User: The target is an alpha-fimbriae chaperone protein from Gammaproteobacteria, possibly just one domain of it.

Target sequence: MWFHSSIDPRRGTLKNNGTLRVPLREIGICDADSSCKWIKEDATIYPDTERKLKTLTKTQGQKYKFRYFNWVNKTAEEADLPVVQ

Starting minibinder, 65 residues: MTEAEFEAMVRRKLAGELSPAAVEKAVRILKAQFRDDKDDEVSVRLLMPDGGERKAFDFNIRKAS

Predicted starting complex, target first:
Amino acid sequence: MWFHSSIDPRRGTLKNNGTLRVPLREIGICDADSSCKWIKEDATIYPDTERKLKTLTKTQGQKYKFRYFNWVNKTAEEADLPVVQ
Amino acid sequence: MTEAEFEAMVRRKLAGELSPAAVEKAVRILKAQFRDDKDDEVSVRLLMPDGGERKAFDFNIRKAS
């Protein structure tokens, strides 16, 4: 809920579907057995916005993850990053 | 551009497109983005629910020029 986000890999954008801003750190491009290549994306994504990513451009992965700072709990977190519908 | 110039541009672009309350929320979000983003140029799409439908507005933020 707080940090729900989705990726549009064809447009190279990240949409914040949550209620809180997301201090993004990395995006993981993962294959079917969860082996991921991590790409640095140091940006803050605000609710109700979709931001173009600076480093990550059009990409094709089986699934995606992201790493972000949870500033409420003051912890670094990693979660699944669903593709936008 | 400066933050004040950016805000004026956002208000002009959204005038008549959103309710006054929605404009104020959008300005708050986009000003926070302007202040917090480290990049000199950022492309952002604002997605605002207004009148039961989502409205989309594209902004290109250029801080250094």

Where is the site?

Expert: It centres on target residues Asp42 to Lys54, mostly strand with a loop at Tyr46 and Pro47, plus Arg11 and Lys15. The binder pairs its first strand with the target's backbone and brings its second helix and a loop alongside. All structures and outcomes here are computed, with each change judged by a model's rating of the predicted interface rather than by measurement.

User: The first trial is R45Y. Binder Arg45 makes backbone hydrogen bonds with target Glu50 and sits near the like-charged target Arg11. Is predicted binding diminished?

Expert: Yes, greatly, and no reliable pose emerges. Removing a like charge is not enough; arginine may offer something tyrosine cannot, perhaps attraction to Glu50. The starting sequence remains the working design.

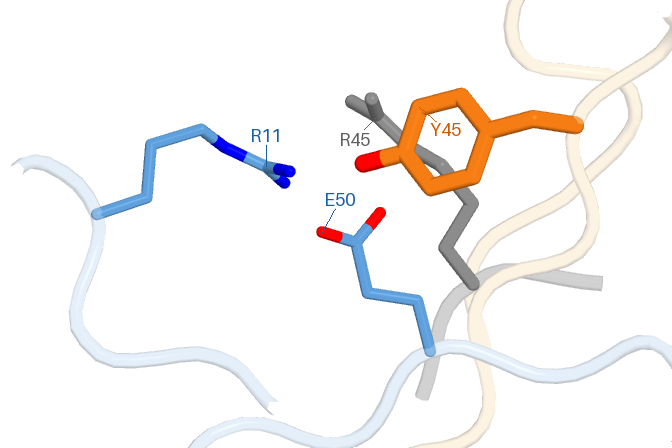
R45Y overlaid on the earlier pose near target Arg11 and Glu50, with the old side chain gray, the new one orange and target residues blue. Each close-up shows one of several predicted models, with close polar atoms joined by dashes; the description keeps to bonds found in a majority of the models.

User: Next come D36E, K38P and R45S. Binder Asp36 hydrogen-bonds to and rests against target Tyr46, Lys38 forms a salt bridge with target Asp42, and Arg45 pairs with target Glu50. A predicted gain or loss?

Expert: Seemingly a loss, with the placement uncertain. Proline cannot make that salt bridge and restricts the loop, but any of these substitutions could be responsible.

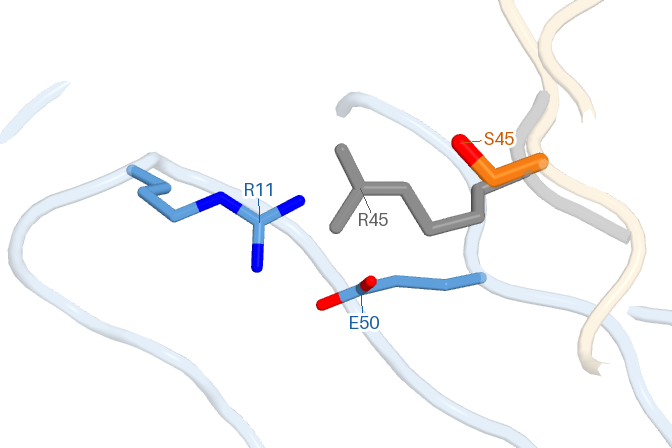
R45S near target Arg11 and Glu50.

User: Binder Ser43 lies against target Lys52, their backbones hydrogen-bonded. What is the predicted verdict on S43E?

Expert: Favourable; modelled binding goes up, and this becomes the working design. The contacts are unchanged, so they don't explain it. A negative charge beside Lys52 plausibly helps, though no salt bridge appears.

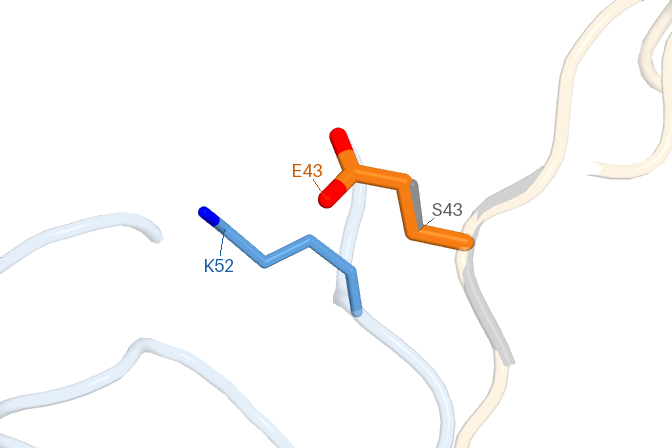
S43E beside target Lys52.

User: Now D36K, D37L and D39F. Binder Asp36 holds target Tyr46, Asp37 bridges to target Arg51, and Asp39 to target Arg51 and Lys54. Is this a predicted improvement?

Expert: No, a large step backward, without a dependable pose. Stripping acids from a segment that faces positive charges is the likely cause.

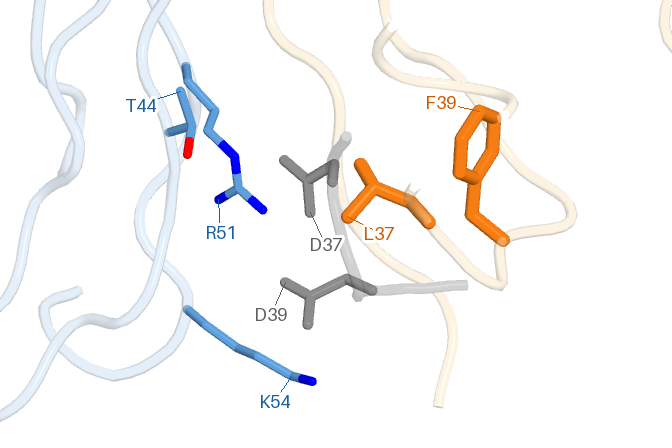
D39F and D37L overlaid on the earlier pose near target Thr44, Arg51 and Lys54.

User: Consider V44S, R45E and R54Y. Binder Val44 packs against target Thr49, Arg45 pairs with target Glu50, and Arg54 lies near the like-charged target Lys15. Is modelled binding lost?

Expert: Yes, it declines sharply, and the pose is unresolved. Serine may weaken the strand and glutamate may repel Glu50, but their effects cannot be separated.

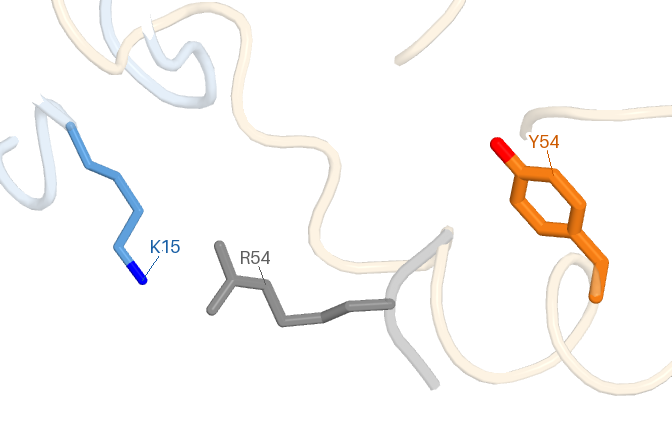
R54Y overlaid on the earlier pose near target Lys15.

User: What about D37E, D39E and P49V? The binder's aspartates bridge to target Arg51, Asp39 also reaches target Lys54, and Pro49 has no consistent contact. Is the binder predicted to become less sticky?

Expert: No, stickier in the prediction, so all are carried forward. Glu37 bridges to Arg51 and Glu39 to Lys54, Val49 makes no steady contact, and binder Arg54 no longer sits near target Lys15. Longer acids may reach their partners more comfortably, or valine may suit the strand better than proline.

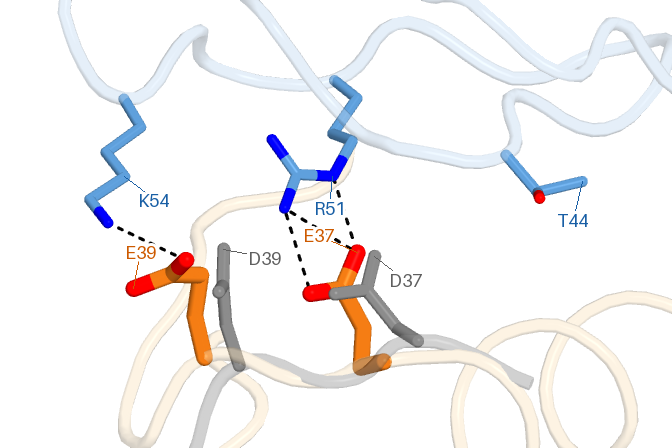
D39E and D37E near target Thr44, Arg51 and Lys54.

User: Binder Leu47 touches target Lys15 and makes backbone hydrogen bonds with target Asp48. Does L47Y diminish predicted binding?

Expert: No, it enhances it and joins the working design. Tyr47 keeps those contacts and also packs against and hydrogen-bonds to target Glu50. Binder Val44 gains contact with target Arg51, while binder Lys25 loses its salt bridge to Asp48. A ring that can donate a hydrogen bond probably suits this charged patch.

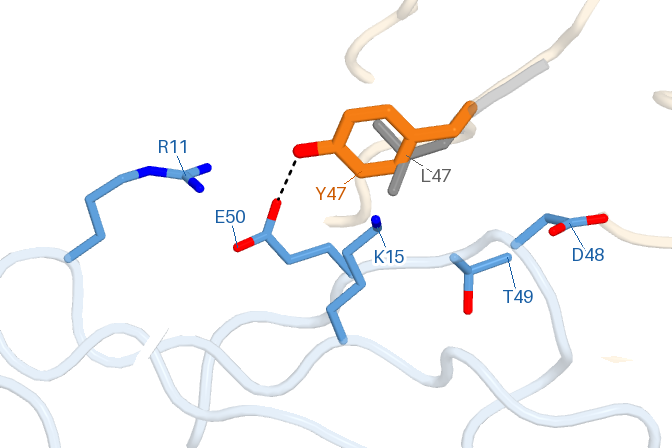
L47Y among target Arg11, Lys15, Asp48, Thr49 and Glu50.

User: Next are Q33S, D36M and E39Q. Binder Gln33 touches target Tyr46 and hydrogen-bonds to target Thr49, Asp36 holds Tyr46, and Glu39 bridges to target Lys54. Gain or loss in the model?

Expert: Seemingly neither, so the working design stands. Ser33 still touches Tyr46 and Gln39 still touches Lys54, but the hydrogen bonds and salt bridge go. Met36 lies against target Thr44 and Tyr46, which may compensate.

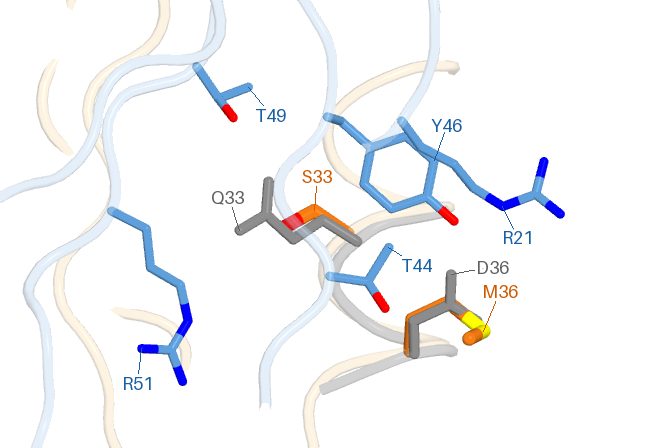
Q33S and D36M near target Arg21, Thr44, Tyr46, Thr49 and Arg51.

User: Binder Ala32 and Asp36 contact target Tyr46, and Glu43 pairs with target Lys52. What verdict do the predictions give A32F, D36R and E43Q?

Expert: Strongly unfavourable. Those contacts persist, but Arg36 sits near target Arg21. That repulsion, the lost negative charge at 43 or the bulk of Phe32 could each contribute.

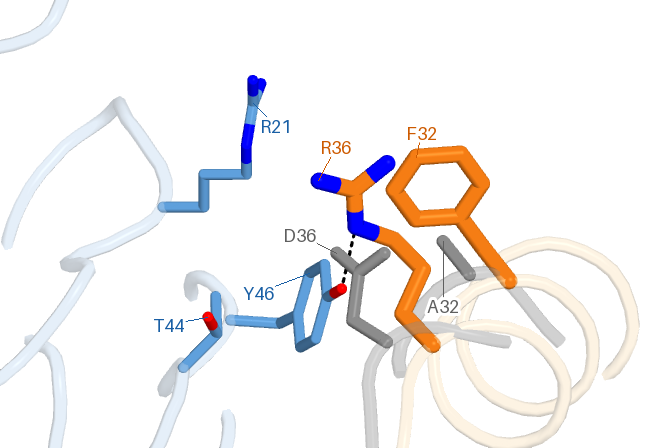
D36R and A32F near target Arg21, Thr44 and Tyr46.

User: Now D36A, Y47H and N60T. Binder Asp36 hydrogen-bonds to target Tyr46, Tyr47 engages target Lys15, Asp48 and Glu50, and Asn60 has no regular partner. A predicted improvement on the working design?

Expert: Yes, and all are kept. Ala36 leaves Tyr46 for target Thr44. His47 retains the hydrogen bonds and Lys15 contact, packing against Asp48 instead of Glu50, while Thr60 has no steady contact. Binder Gln33 and Arg45 gain packing on target Thr49 and Glu50, respectively. Smaller side chains may allow a closer fit, though no single substitution can be credited.

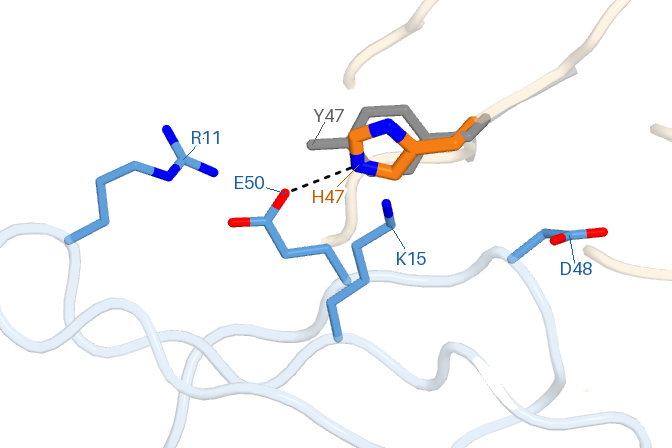
Y47H among target Arg11, Lys15, Asp48 and Glu50.

User: Take Q33A, A36S and E43R. Binder Gln33 hydrogen-bonds to the backbone of target Thr44 and Tyr46, Ala36 touches Thr44, and Glu43 pairs with target Lys52. Is predicted binding lost?

Expert: Yes, it falls steeply. Ala33 only grazes Tyr46, Ser36 shifts onto Tyr46, and packing along the binder's strand thins. Arg43 keeps the backbone pairing but brings positive charge beside Lys52. That and the missing glutamine bonds are likely culprits.

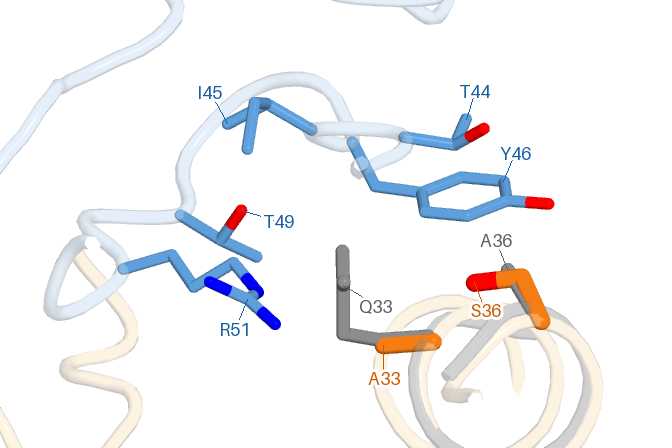
Q33A and A36S near target Thr44, Ile45, Tyr46, Thr49 and Arg51.

User: Binder Leu46 rests against target Asp48. Does L46W make the modelled binder less sticky?

Expert: Yes, much less sticky in the model, with no trustworthy pose. Tryptophan may be too bulky beside the paired strands.

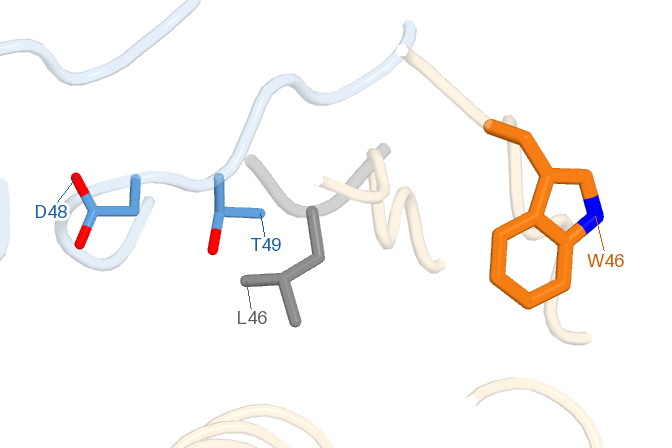
L46W overlaid on the earlier pose near target Asp48 and Thr49.

User: Then A32I, Q33I and H47E. Binder Ala32 and Gln33 meet target Tyr46, and His47 hydrogen-bonds to target Asp48 and Glu50. Is predicted binding diminished?

Expert: Yes, severely, and the binder has no convincing placement. Isoleucine cannot replace glutamine's hydrogen bonds, and Glu47 would face acids; either might be enough.

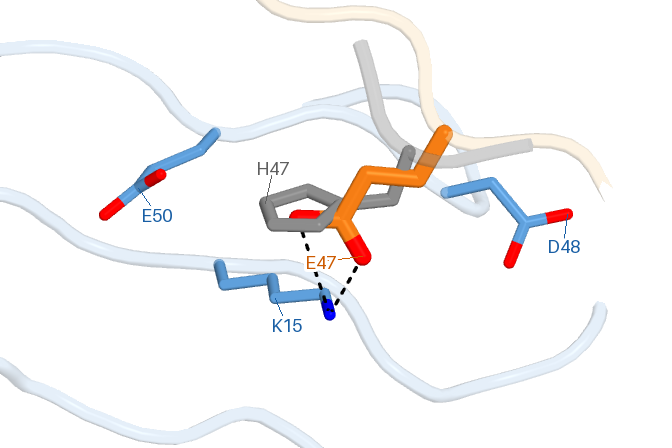
H47E near target Lys15, Asp48 and Glu50.

User: Binder Ile29 only brushes target Tyr46 through Thr49. Is I29G a predicted gain or loss?

Expert: Seemingly a wash, and it is not adopted. Gly29 has no lasting contact, suggesting those light touches contribute little.

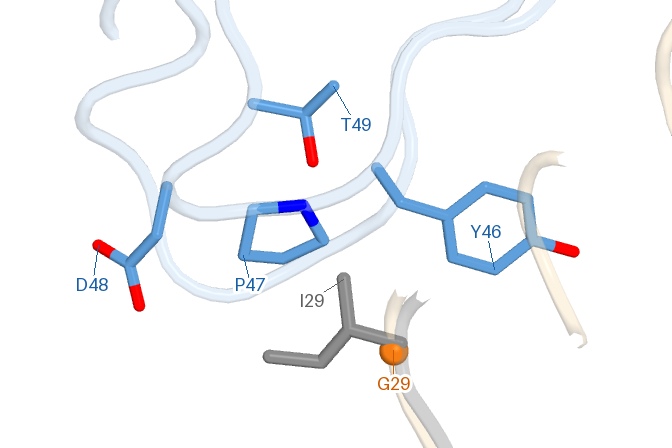
I29G near target Tyr46, Pro47, Asp48 and Thr49.

User: What is the computed verdict on Q33D? Binder Gln33 bonds to the backbone of target Thr44 and Tyr46 and packs against Tyr46 and Thr49.

Expert: Very unfavourable; predicted binding drops. Asp33 only rests on Tyr46. Binder Ala36 gains contact there, but Val42 and Val44 lose target Arg51, and Glu43 loses its pairing with target Lys52. Aspartate is shorter, charged and lacks a side-chain hydrogen-bond donor, which probably unsettles the wider interface.

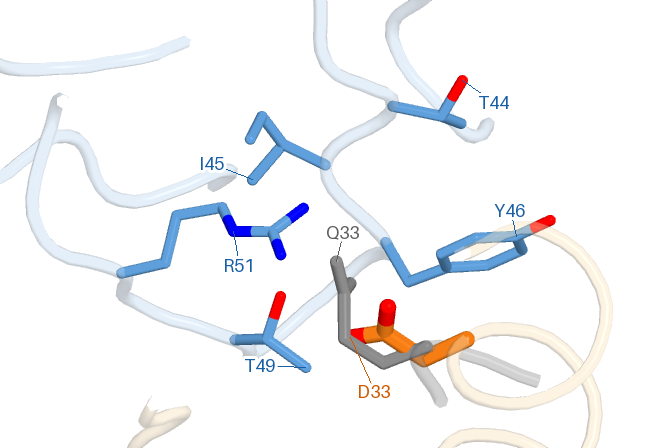
Q33D near target Thr44, Ile45, Tyr46, Thr49 and Arg51.

User: Next, I29L, A32D and L46F. Binder Ile29 skims the target's Tyr46 loop, Ala32 touches Tyr46, and Leu46 touches target Asp48. A predicted improvement?

Expert: No, a step backward. The contacts hardly change, so they don't explain it. Charge at 32 or extra bulk at 46 may be unwelcome.

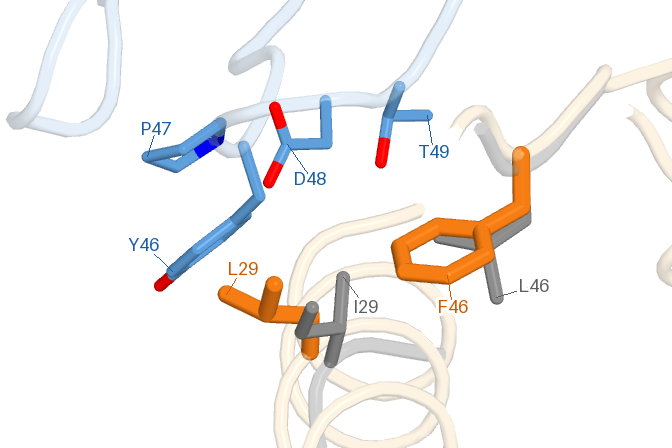
I29L and L46F near target Tyr46, Pro47, Asp48 and Thr49.

User: Now A32L, Q33V and H47K. Binder Ala32 and Gln33 sit against target Tyr46, and His47 against target Lys15 and Asp48. Is modelled binding lost?

Expert: Yes, it declines heavily, leaving no credible pose. Valine cannot make glutamine's bonds, Leu32 may crowd Tyr46, and Lys47 may repel Lys15; the causes remain entangled.

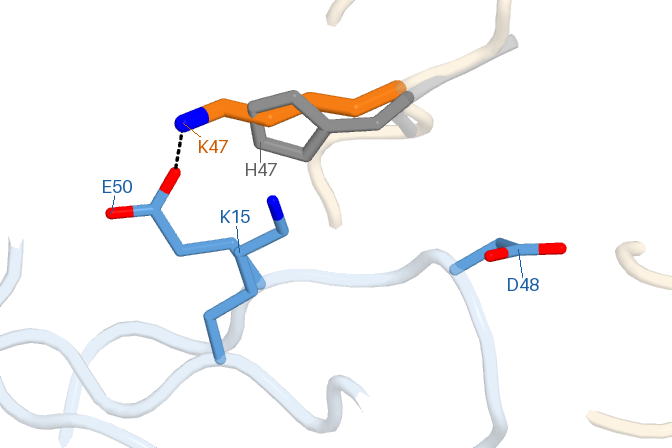
H47K near target Lys15, Asp48 and Glu50.

User: And H47E alone, replacing the binder histidine that hydrogen-bonds to target Glu50 and lies against Asp48? Is the binder predicted to be less sticky?

Expert: Yes, far less sticky by prediction, with no settled pose. This substitution suffices by itself, probably because it replaces a possible hydrogen-bond donor with a negative charge next to acids.

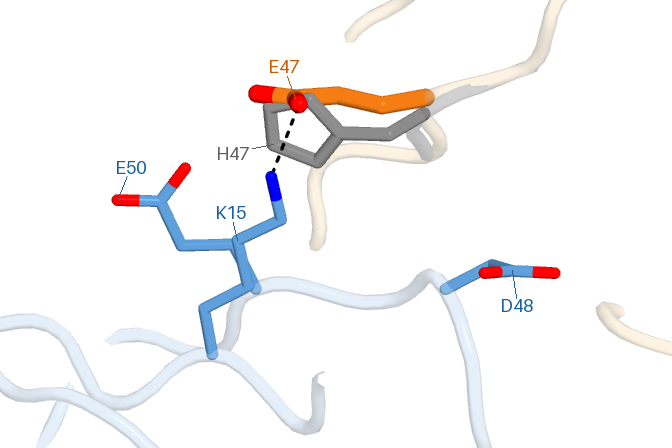
H47E beside target Lys15, Asp48 and Glu50.

User: Consider V42A, R45V and R54E. Binder Val42 packs against target Arg51, Arg45 pairs with and lies against target Glu50, and Arg54 has no steady partner. Is predicted binding diminished?

Expert: Yes, greatly. Ala42 scarcely reaches Arg51, Val45 keeps the Glu50 contacts, and Glu54 has no steady partner either. Binder Gln33 trades packing for a hydrogen bond at target Thr49, while Val44 and Leu46 lose target Thr49 and Asp48, respectively. Looser strand packing is a plausible cause.

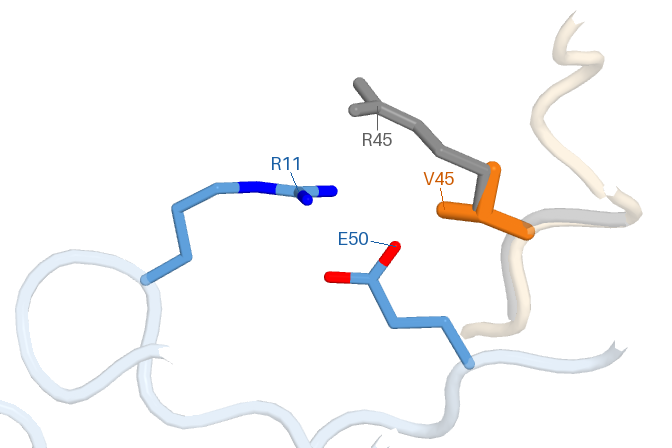
R45V near target Arg11 and Glu50.

User: Which design comes out best?

Expert: The one from trial 10, carrying D36A, D37E, D39E, S43E, L47H, P49V and N60T relative to the start. Its predicted binding is far better, and its interface is modelled confidently.

Final sequence: MTEAEFEAMVRRKLAGELSPAAVEKAVRILKAQFRAEKEDEVEVRLHMVDGGERKAFDFTIRKAS

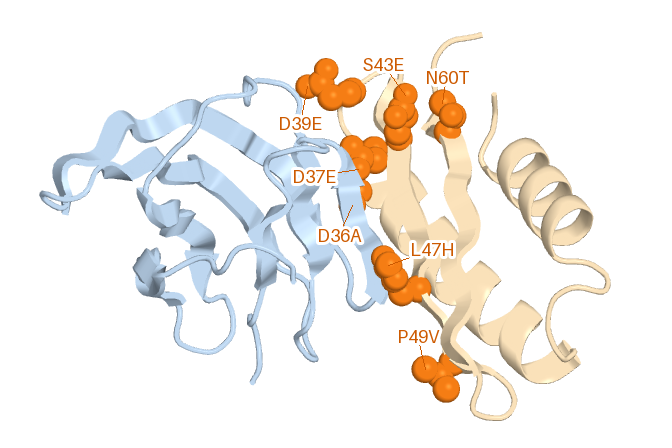
The whole final complex, with the target pale blue, the binder pale orange and side chains that differ from the start as orange spheres.

User: What does this target want from a binder?

Expert: The predictions favour a strand whose backbone pairs with target Lys52, Glu50 and Asp48 through binder positions 43, 45 and 47. They favour glutamate at 43, arginine at 45 despite nearby target Arg11, and histidine or tyrosine at 47 to hydrogen-bond with Glu50. The best design has valines at 42 and 44 against target Arg51, and leucine at 46 against Asp48.

In the binder's loop, they favour acids at 37 and 39 facing target Arg51 and Lys54, with Lys38 retained opposite target Asp42. In the helix, they favour glutamine at 33 to bond with the target backbone, although serine is tolerated in one combination. Alanines at 32 and 36 fit against target Tyr46 and Thr44, and position 29 seems to matter little.

The clearest things to avoid are aspartate at 33, tyrosine at 45, tryptophan at 46 and glutamate at 47. Positive charge at 36 or 43 and larger residues at 32 also look unfavourable, but that evidence comes only from combined substitutions.